Engineer: We have a 67-residue minibinder against alanine dehydrogenase.

The target sequence is: MTVTLDAADVAALGPAAAVAAVREALAGGLDPDGGVPRTVVPLAHGQGLLMPSEYGGWYGVKVATVAPGNPARGLRRINATYLLHDSATLTLVALLDGVALTALRTPAVSVAACLDRLRALADRYGGLRLVVFGAGPQGEGHVAAVRAHVPVSEVTVVTRRGGPVPDWADRHLAVDGGEVAAAVRHAQVVVTATSAREPVVDGRLVSDEAVVLAVGSHEPDVREVDAALMGRATVLVESRETALREAGDVVLAIREGTLAPDSLVTLADPAGSPAVLPADRPLVVKTCGMGWQDLVVAVAVYRGRGENGGEAGLS

The starting design is: MAFFERHPELWEEYLRLMRRARRERDRSPDGDSPEAREARRAFVAFVRYMDDQGIKVNPDLFFSLFG

This is the structural model for those sequences.
Amino acid sequence: MTVTLDAADVAALGPAAAVAAVREALAGGLDPDGGVPRTVVPLAHGQGLLMPSEYGGWYGVKVATVAPGNPARGLRRINATYLLHDSATLTLVALLDGVALTALRTPAVSVAACLDRLRALADRYGGLRLVVFGAGPQGEGHVAAVRAHVPVSEVTVVTRRGGPVPDWADRHLAVDGGEVAAAVRHAQVVVTATSAREPVVDGRLVSDEAVVLAVGSHEPDVREVDAALMGRATVLVESRETALREAGDVVLAIREGTLAPDSLVTLADPAGSPAVLPADRPLVVKTCGMGWQDLVVAVAVYRGRGENGGEAGLS
Amino acid sequence: MAFFERHPELWEEYLRLMRRARRERDRSPDGDSPEAREARRAFVAFVRYMDDQGIKVNPDLFFSLFG
């Protein structure tokens, strides 16, 4: 019988198991650039998004809608369900909350990309200092994902105006505050998870050993990190094709001449293995999201819940 | 090679339509005026056109741009 996994069920997998699922898929030879066709469906009040993927005996599709006018009705702009099928029979086995799935897999990919580097830094410093630009779910999720793998000694959240300190942080600074520069200089991890169109951090402040997790930009003409950082960093992306078309942090640095397209490394590139990347310059992990990430984490969620599925009950 | 180098004419039109959609979203309190809907539909139509040509725009863009 088909199981339904709500947001709490999805979140219960936890960041450690989500990171493990991503790393296991990449180690197993998953091709991030391999693809099942995807579709944008025009609708009267928004659009539908059908984002399929197939890997490892599983087929899944994220069915999402974006309705910009929904907040006027007290409804969310984004709604999503993930459908998981057995690839051999194509039978539906699970429905998962798609918004929760995306919230789980996004930080998991970021951490999976740099886990060896994070562990090396934690061995050196005993506990990592994080600076997080953006106080939303992605900022929180990235802090949780890092904490699940290495000791964290301090979390500084930076937003445009500052505000109350969230439960998951130690302090909350305004972006124009005088303490931001020092926080960035001392950070081993910088997360940018904003809707900003222009850089939120002065890349000259980022230490040579730091990891930068840039997750906010999905548009080729907006960015969170500047060309100076991109020019001195190793830049790791999910897919060269997607990054070179759509990741503004990458595209704008290339246009400004600090970053060469052929210098990008990917999660699947043997030369881009975290173990062989230079430790004497920043590592920028730029992500935009890919359908396989939803799939491999959805499978992990299902396996952690769907044991003996024939007995799943008649509900 | 970057997409703007390989397909400069598609790149220019893609950016033009995307920027129009973003601008009309920003000018609307809820991102849903008639002008915003028109700009969004034009952008979606062009994304579908690019997809038909084998150029697979990442749909996560739509969460960022309109979500």

How does it sit?

Analyst: The binder's first helix lies along the target's Glu219 to Asp221 loop, and its second crosses target Val40 and Pro42. Its short third helix meets a strand surface that includes target Leu49 and Met51, while its N-terminal loop rests against target helices. Nothing here is measured in a lab: the structures and every effect come from computational prediction.

Engineer: Does Leu61Ile favour binding or disfavour it?

Analyst: It favours it, as predicted, and enters the working design. Either side chain at this third-helix position touches target Glu219, and binder Leu65 now reaches that glutamate too. Isoleucine's earlier branch may settle the helix more snugly.

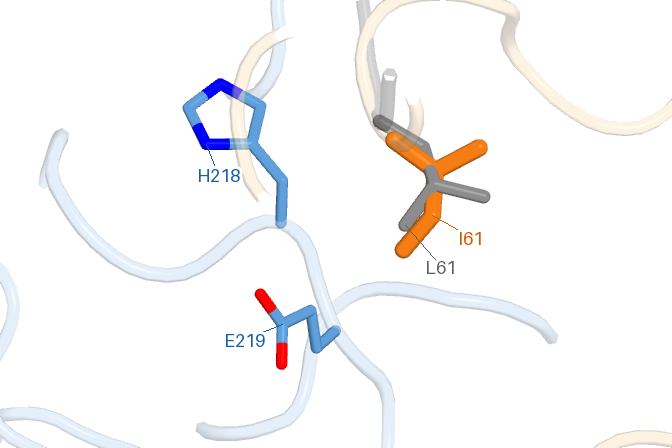
Leu61Ile beside target His218 and Glu219, with the old side chain gray, the new one orange and target residues blue. In every panel, a dashed line is a polar contact in that particular model; a bond that most other predictions lack is treated as absent in the text.

Engineer: Does Pro59Asp leave binding unchanged?

Analyst: No, predicted binding drops sharply, so the proline stays. It starts the third helix, lying against target Arg38 and Met51. With aspartate, no reliable bound arrangement emerges. Perhaps the site needs that rigid, nonpolar ring, and a second negative charge beside binder Asp60 adds strain.

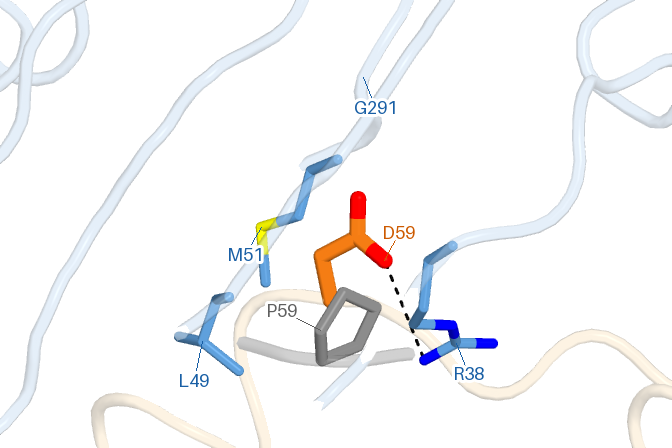
Pro59Asp with target Arg38, Leu49, Met51 and Gly291.

Engineer: I'm curious whether Ala2Trp holds the target more firmly than the working design does.

Analyst: No, less firmly in the prediction, and we keep alanine. In the N-terminal loop it only grazes target Leu244, Ile254 and Pro261. Tryptophan leans on target Arg240, Leu244 and Pro261, and binder Arg6 gains a salt bridge. But binder Phe3 loses its backbone hydrogen bond to target Leu244, and binder Phe4 leaves target Val251 and Ile254. The bulky ring seems to displace its neighbours.

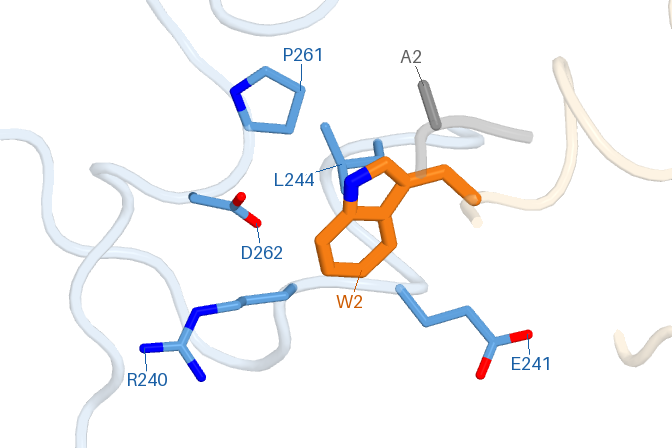
Ala2Trp near target Arg240, Glu241, Leu244, Pro261 and Asp262, with the old binder overlaid on the new pose.

Engineer: Does Met1Trp help binding or hurt it?

Analyst: It is predicted to hurt, so methionine remains. That first residue brushes target Leu244 and Pro261, whereas tryptophan rests against Pro261. These contacts don't explain the decline.

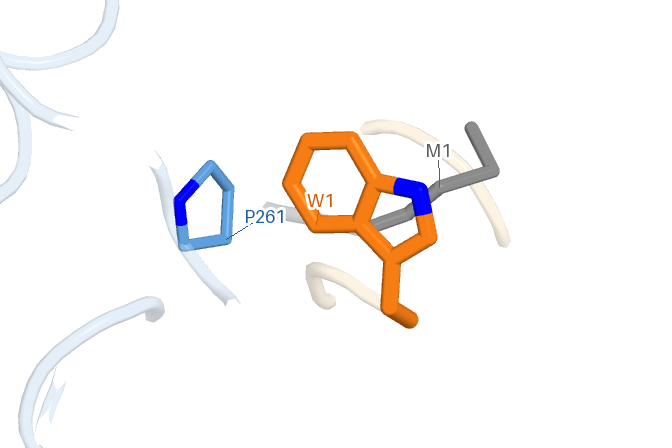
Met1Trp next to target Pro261.

Engineer: Is binding the same with Phe4Asp?

Analyst: No, computed binding falls a long way, and the edit is dropped. This loop phenylalanine covers target Val251, Ile254 and Arg255, while aspartate hardly reaches even Arg245. Binder Phe3 shifts toward the vacated patch, giving up its hold on target Leu244 and Arg245, and binder Tyr14 loses target Pro220. A small charged group probably cannot replace a hydrophobic anchor.

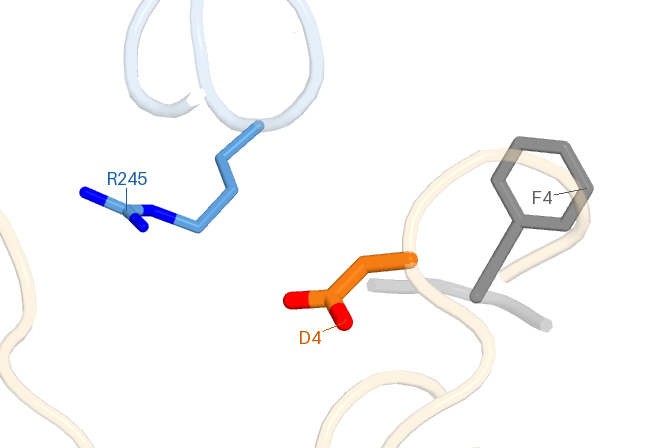
Phe4Asp near target Arg245, with the old binder superimposed on the new pose.

Engineer: Would Arg48Glu give a firmer grip than the working design?

Analyst: No, the expected grip is weaker, so arginine stays. From the second helix it hydrogen-bonds to the backbone of target Val40 and lies against Pro42. Glutamate only skims Val40, and binder Arg40 also loses target Pro68. Being shorter and unable to donate that hydrogen bond likely counts against glutamate.

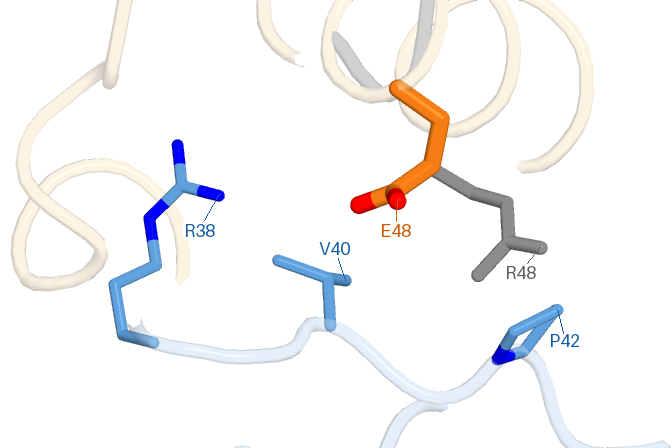
Arg48Glu with target Arg38, Val40 and Pro42.

Engineer: Does Asp60Asn work for binding or against it?

Analyst: For it, in the model, and it joins Ile61 in the working design. This third-helix aspartate forms a salt bridge with target Arg105; asparagine trades that for a hydrogen bond to the backbone of target Cys288. A neutral amide can donate hydrogen bonds and is cheaper to bury, which may outweigh the lost charge pair.

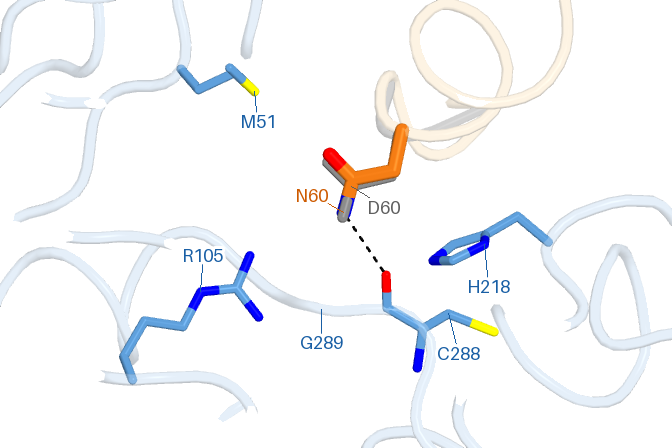
Asp60Asn among target Met51, Arg105, His218, Cys288 and Gly289.

Engineer: With Asn60 in place, does Pro59Asp leave binding unchanged?

Analyst: No, modelled binding goes down, and we retain proline. This time aspartate keeps the contacts with target Arg38 and Met51 and adds a salt bridge to Arg38. Binder Val44 moves from target Pro42 to Val40, and binder Asn58 reaches target Thr242. Aspartate trails in both backgrounds, suggesting that proline's shape and rigidity matter more than a charge pair.

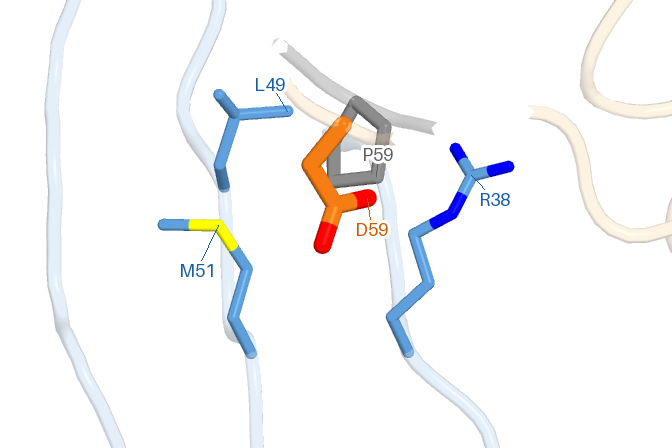
Pro59Asp with target Arg38, Leu49 and Met51.

Engineer: I'd like to know whether Phe62Ile binds the target more tightly than the working design.

Analyst: No, less tightly by the prediction, so it is set aside. The third-helix ring spans target Val40, Gln47 and Leu49. Isoleucine keeps the last two and finds Val66, but loses Val40. Among other shifts, binder Ser64 stops resting against target Glu219. Hydrophobicity alone seems insufficient without the broad ring.

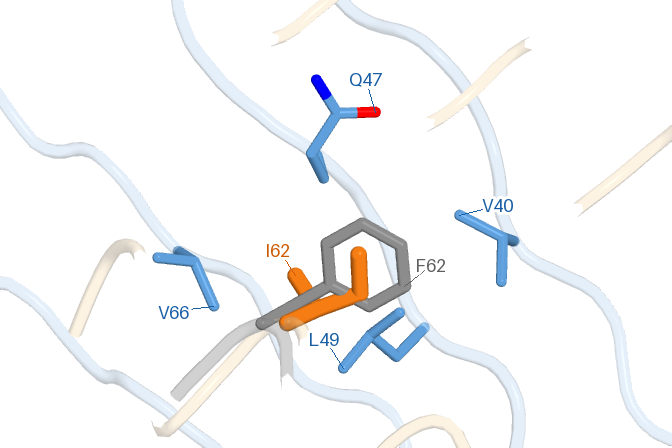
Phe62Ile against target Val40, Gln47, Leu49 and Val66.

Engineer: Does Val44Phe favour binding or disfavour it?

Analyst: The prediction disfavours it, and valine stays. In the second helix, valine touches target Pro42. Phenylalanine spreads across target Val40, Val41 and Pro42, but binder Arg48 loses Pro42. The ring may crowd its neighbour despite touching more of the target itself.

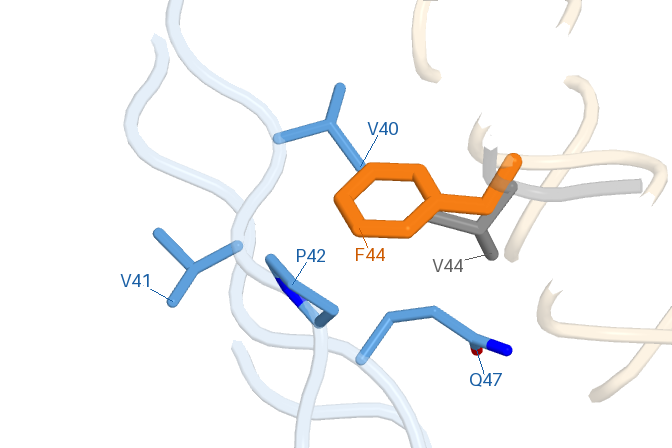
Val44Phe beside target Val40, Val41, Pro42 and Gln47.

Engineer: Does binding hold steady with Phe62Gln?

Analyst: No, predicted binding drops steeply, so we keep phenylalanine. Where the ring covers target Val40, Gln47 and Leu49, glutamine yields no trustworthy complex to inspect. Isoleucine's milder setback suggests that this site needs nonpolar character as well as size.

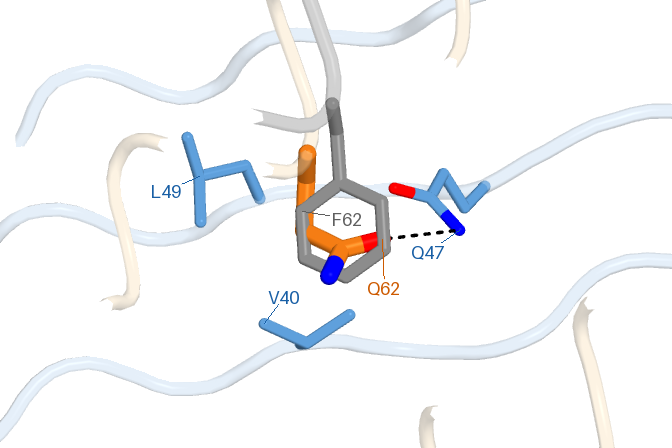
Phe62Gln near target Val40, Gln47 and Leu49.

Engineer: Does Met18Ile leave the target more firmly bound than the working design does?

Analyst: Yes, more firmly in the model, and we carry it forward. This first-helix methionine touches target Glu219 and Pro220, while isoleucine touches only Pro220. The contacts don't explain the gain, though a less flexible side chain may cost less to hold in place.

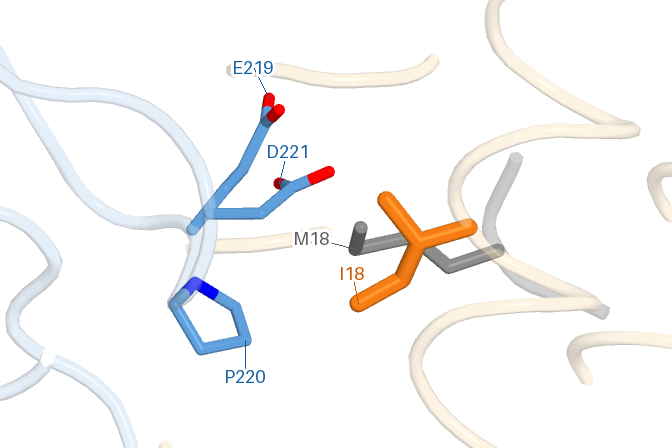
Met18Ile by target Glu219, Pro220 and Asp221.

Engineer: Is Tyr14Phe good or bad for binding?

Analyst: Good, as computed, so the working design takes it. The first-helix ring keeps target Pro220 and now also meets Glu246. Removing the hydroxyl may let it sit closer without burying a polar group. Distant contacts change too: binder Asp32 swaps target Gly69 for a hydrogen bond to His45, and binder Asp51 loses a salt bridge to target Arg38. The cause may therefore not be purely local.

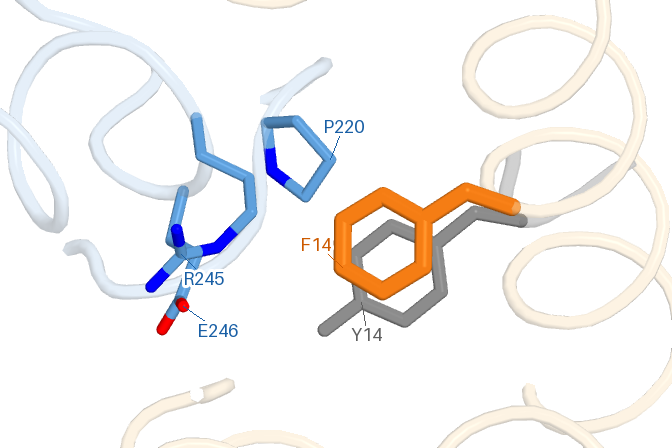
Tyr14Phe with target Pro220, Arg245 and Glu246.

Engineer: Does Ile61Gly leave binding as it is?

Analyst: No, expected binding falls sharply, and isoleucine stays. It now nestles against target His218, whereas glycine gives no dependable placement on the target. Removing the side chain probably leaves a gap and loosens the short third helix.

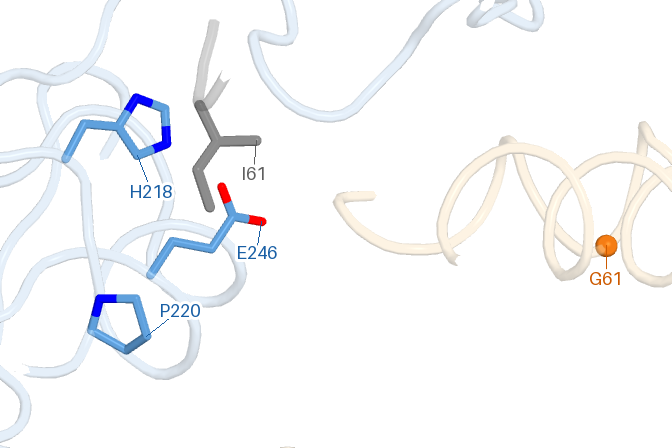
Ile61Gly near target His218, Pro220 and Glu246, with the variant overlaid on the earlier design's pose.

Engineer: Which design comes out best overall?

Analyst: The one with Tyr14Phe+Met18Ile+Asp60Asn+Leu61Ile. It has a confidently modelled interface and is predicted to bind far better than the start.

Its sequence is: MAFFERHPELWEEFLRLIRRARRERDRSPDGDSPEAREARRAFVAFVRYMDDQGIKVNPNIFFSLFG

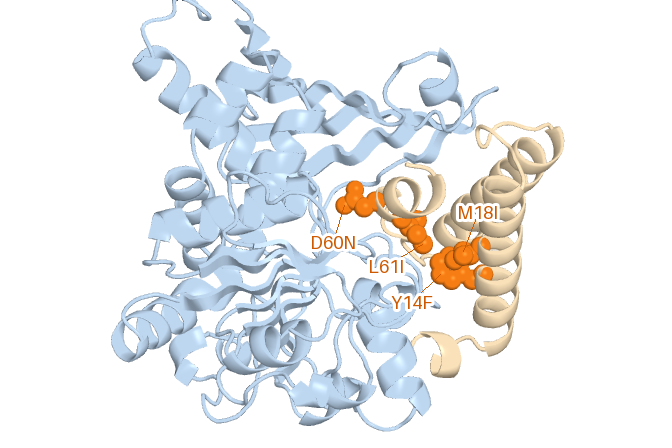
The whole final complex, with the target pale blue, the binder pale orange and side chains that differ from the start as orange spheres.

Engineer: So what does this target want from a binder?

Analyst: The predictions favour a closely fitted third helix: rigid Pro59 against target Arg38 and Met51, neutral Asn60 bonding to the target backbone, branched Ile61 against target His218, and aromatic Phe62 over target Val40 and Leu49. Binder Phe63 also makes broad contact there, though no candidate edits it.

Elsewhere they favour Phe4 on target Val251 and Ile254, nonpolar Phe14 and Ile18 on target Pro220, and Arg48 reaching the backbone of target Val40. They argue against large aromatics at binder positions 1, 2 and 44, acids at 4, 48 and 59, glycine at 61, and a smaller or polar side chain at 62. An extra contact or salt bridge is not in itself a predicted gain.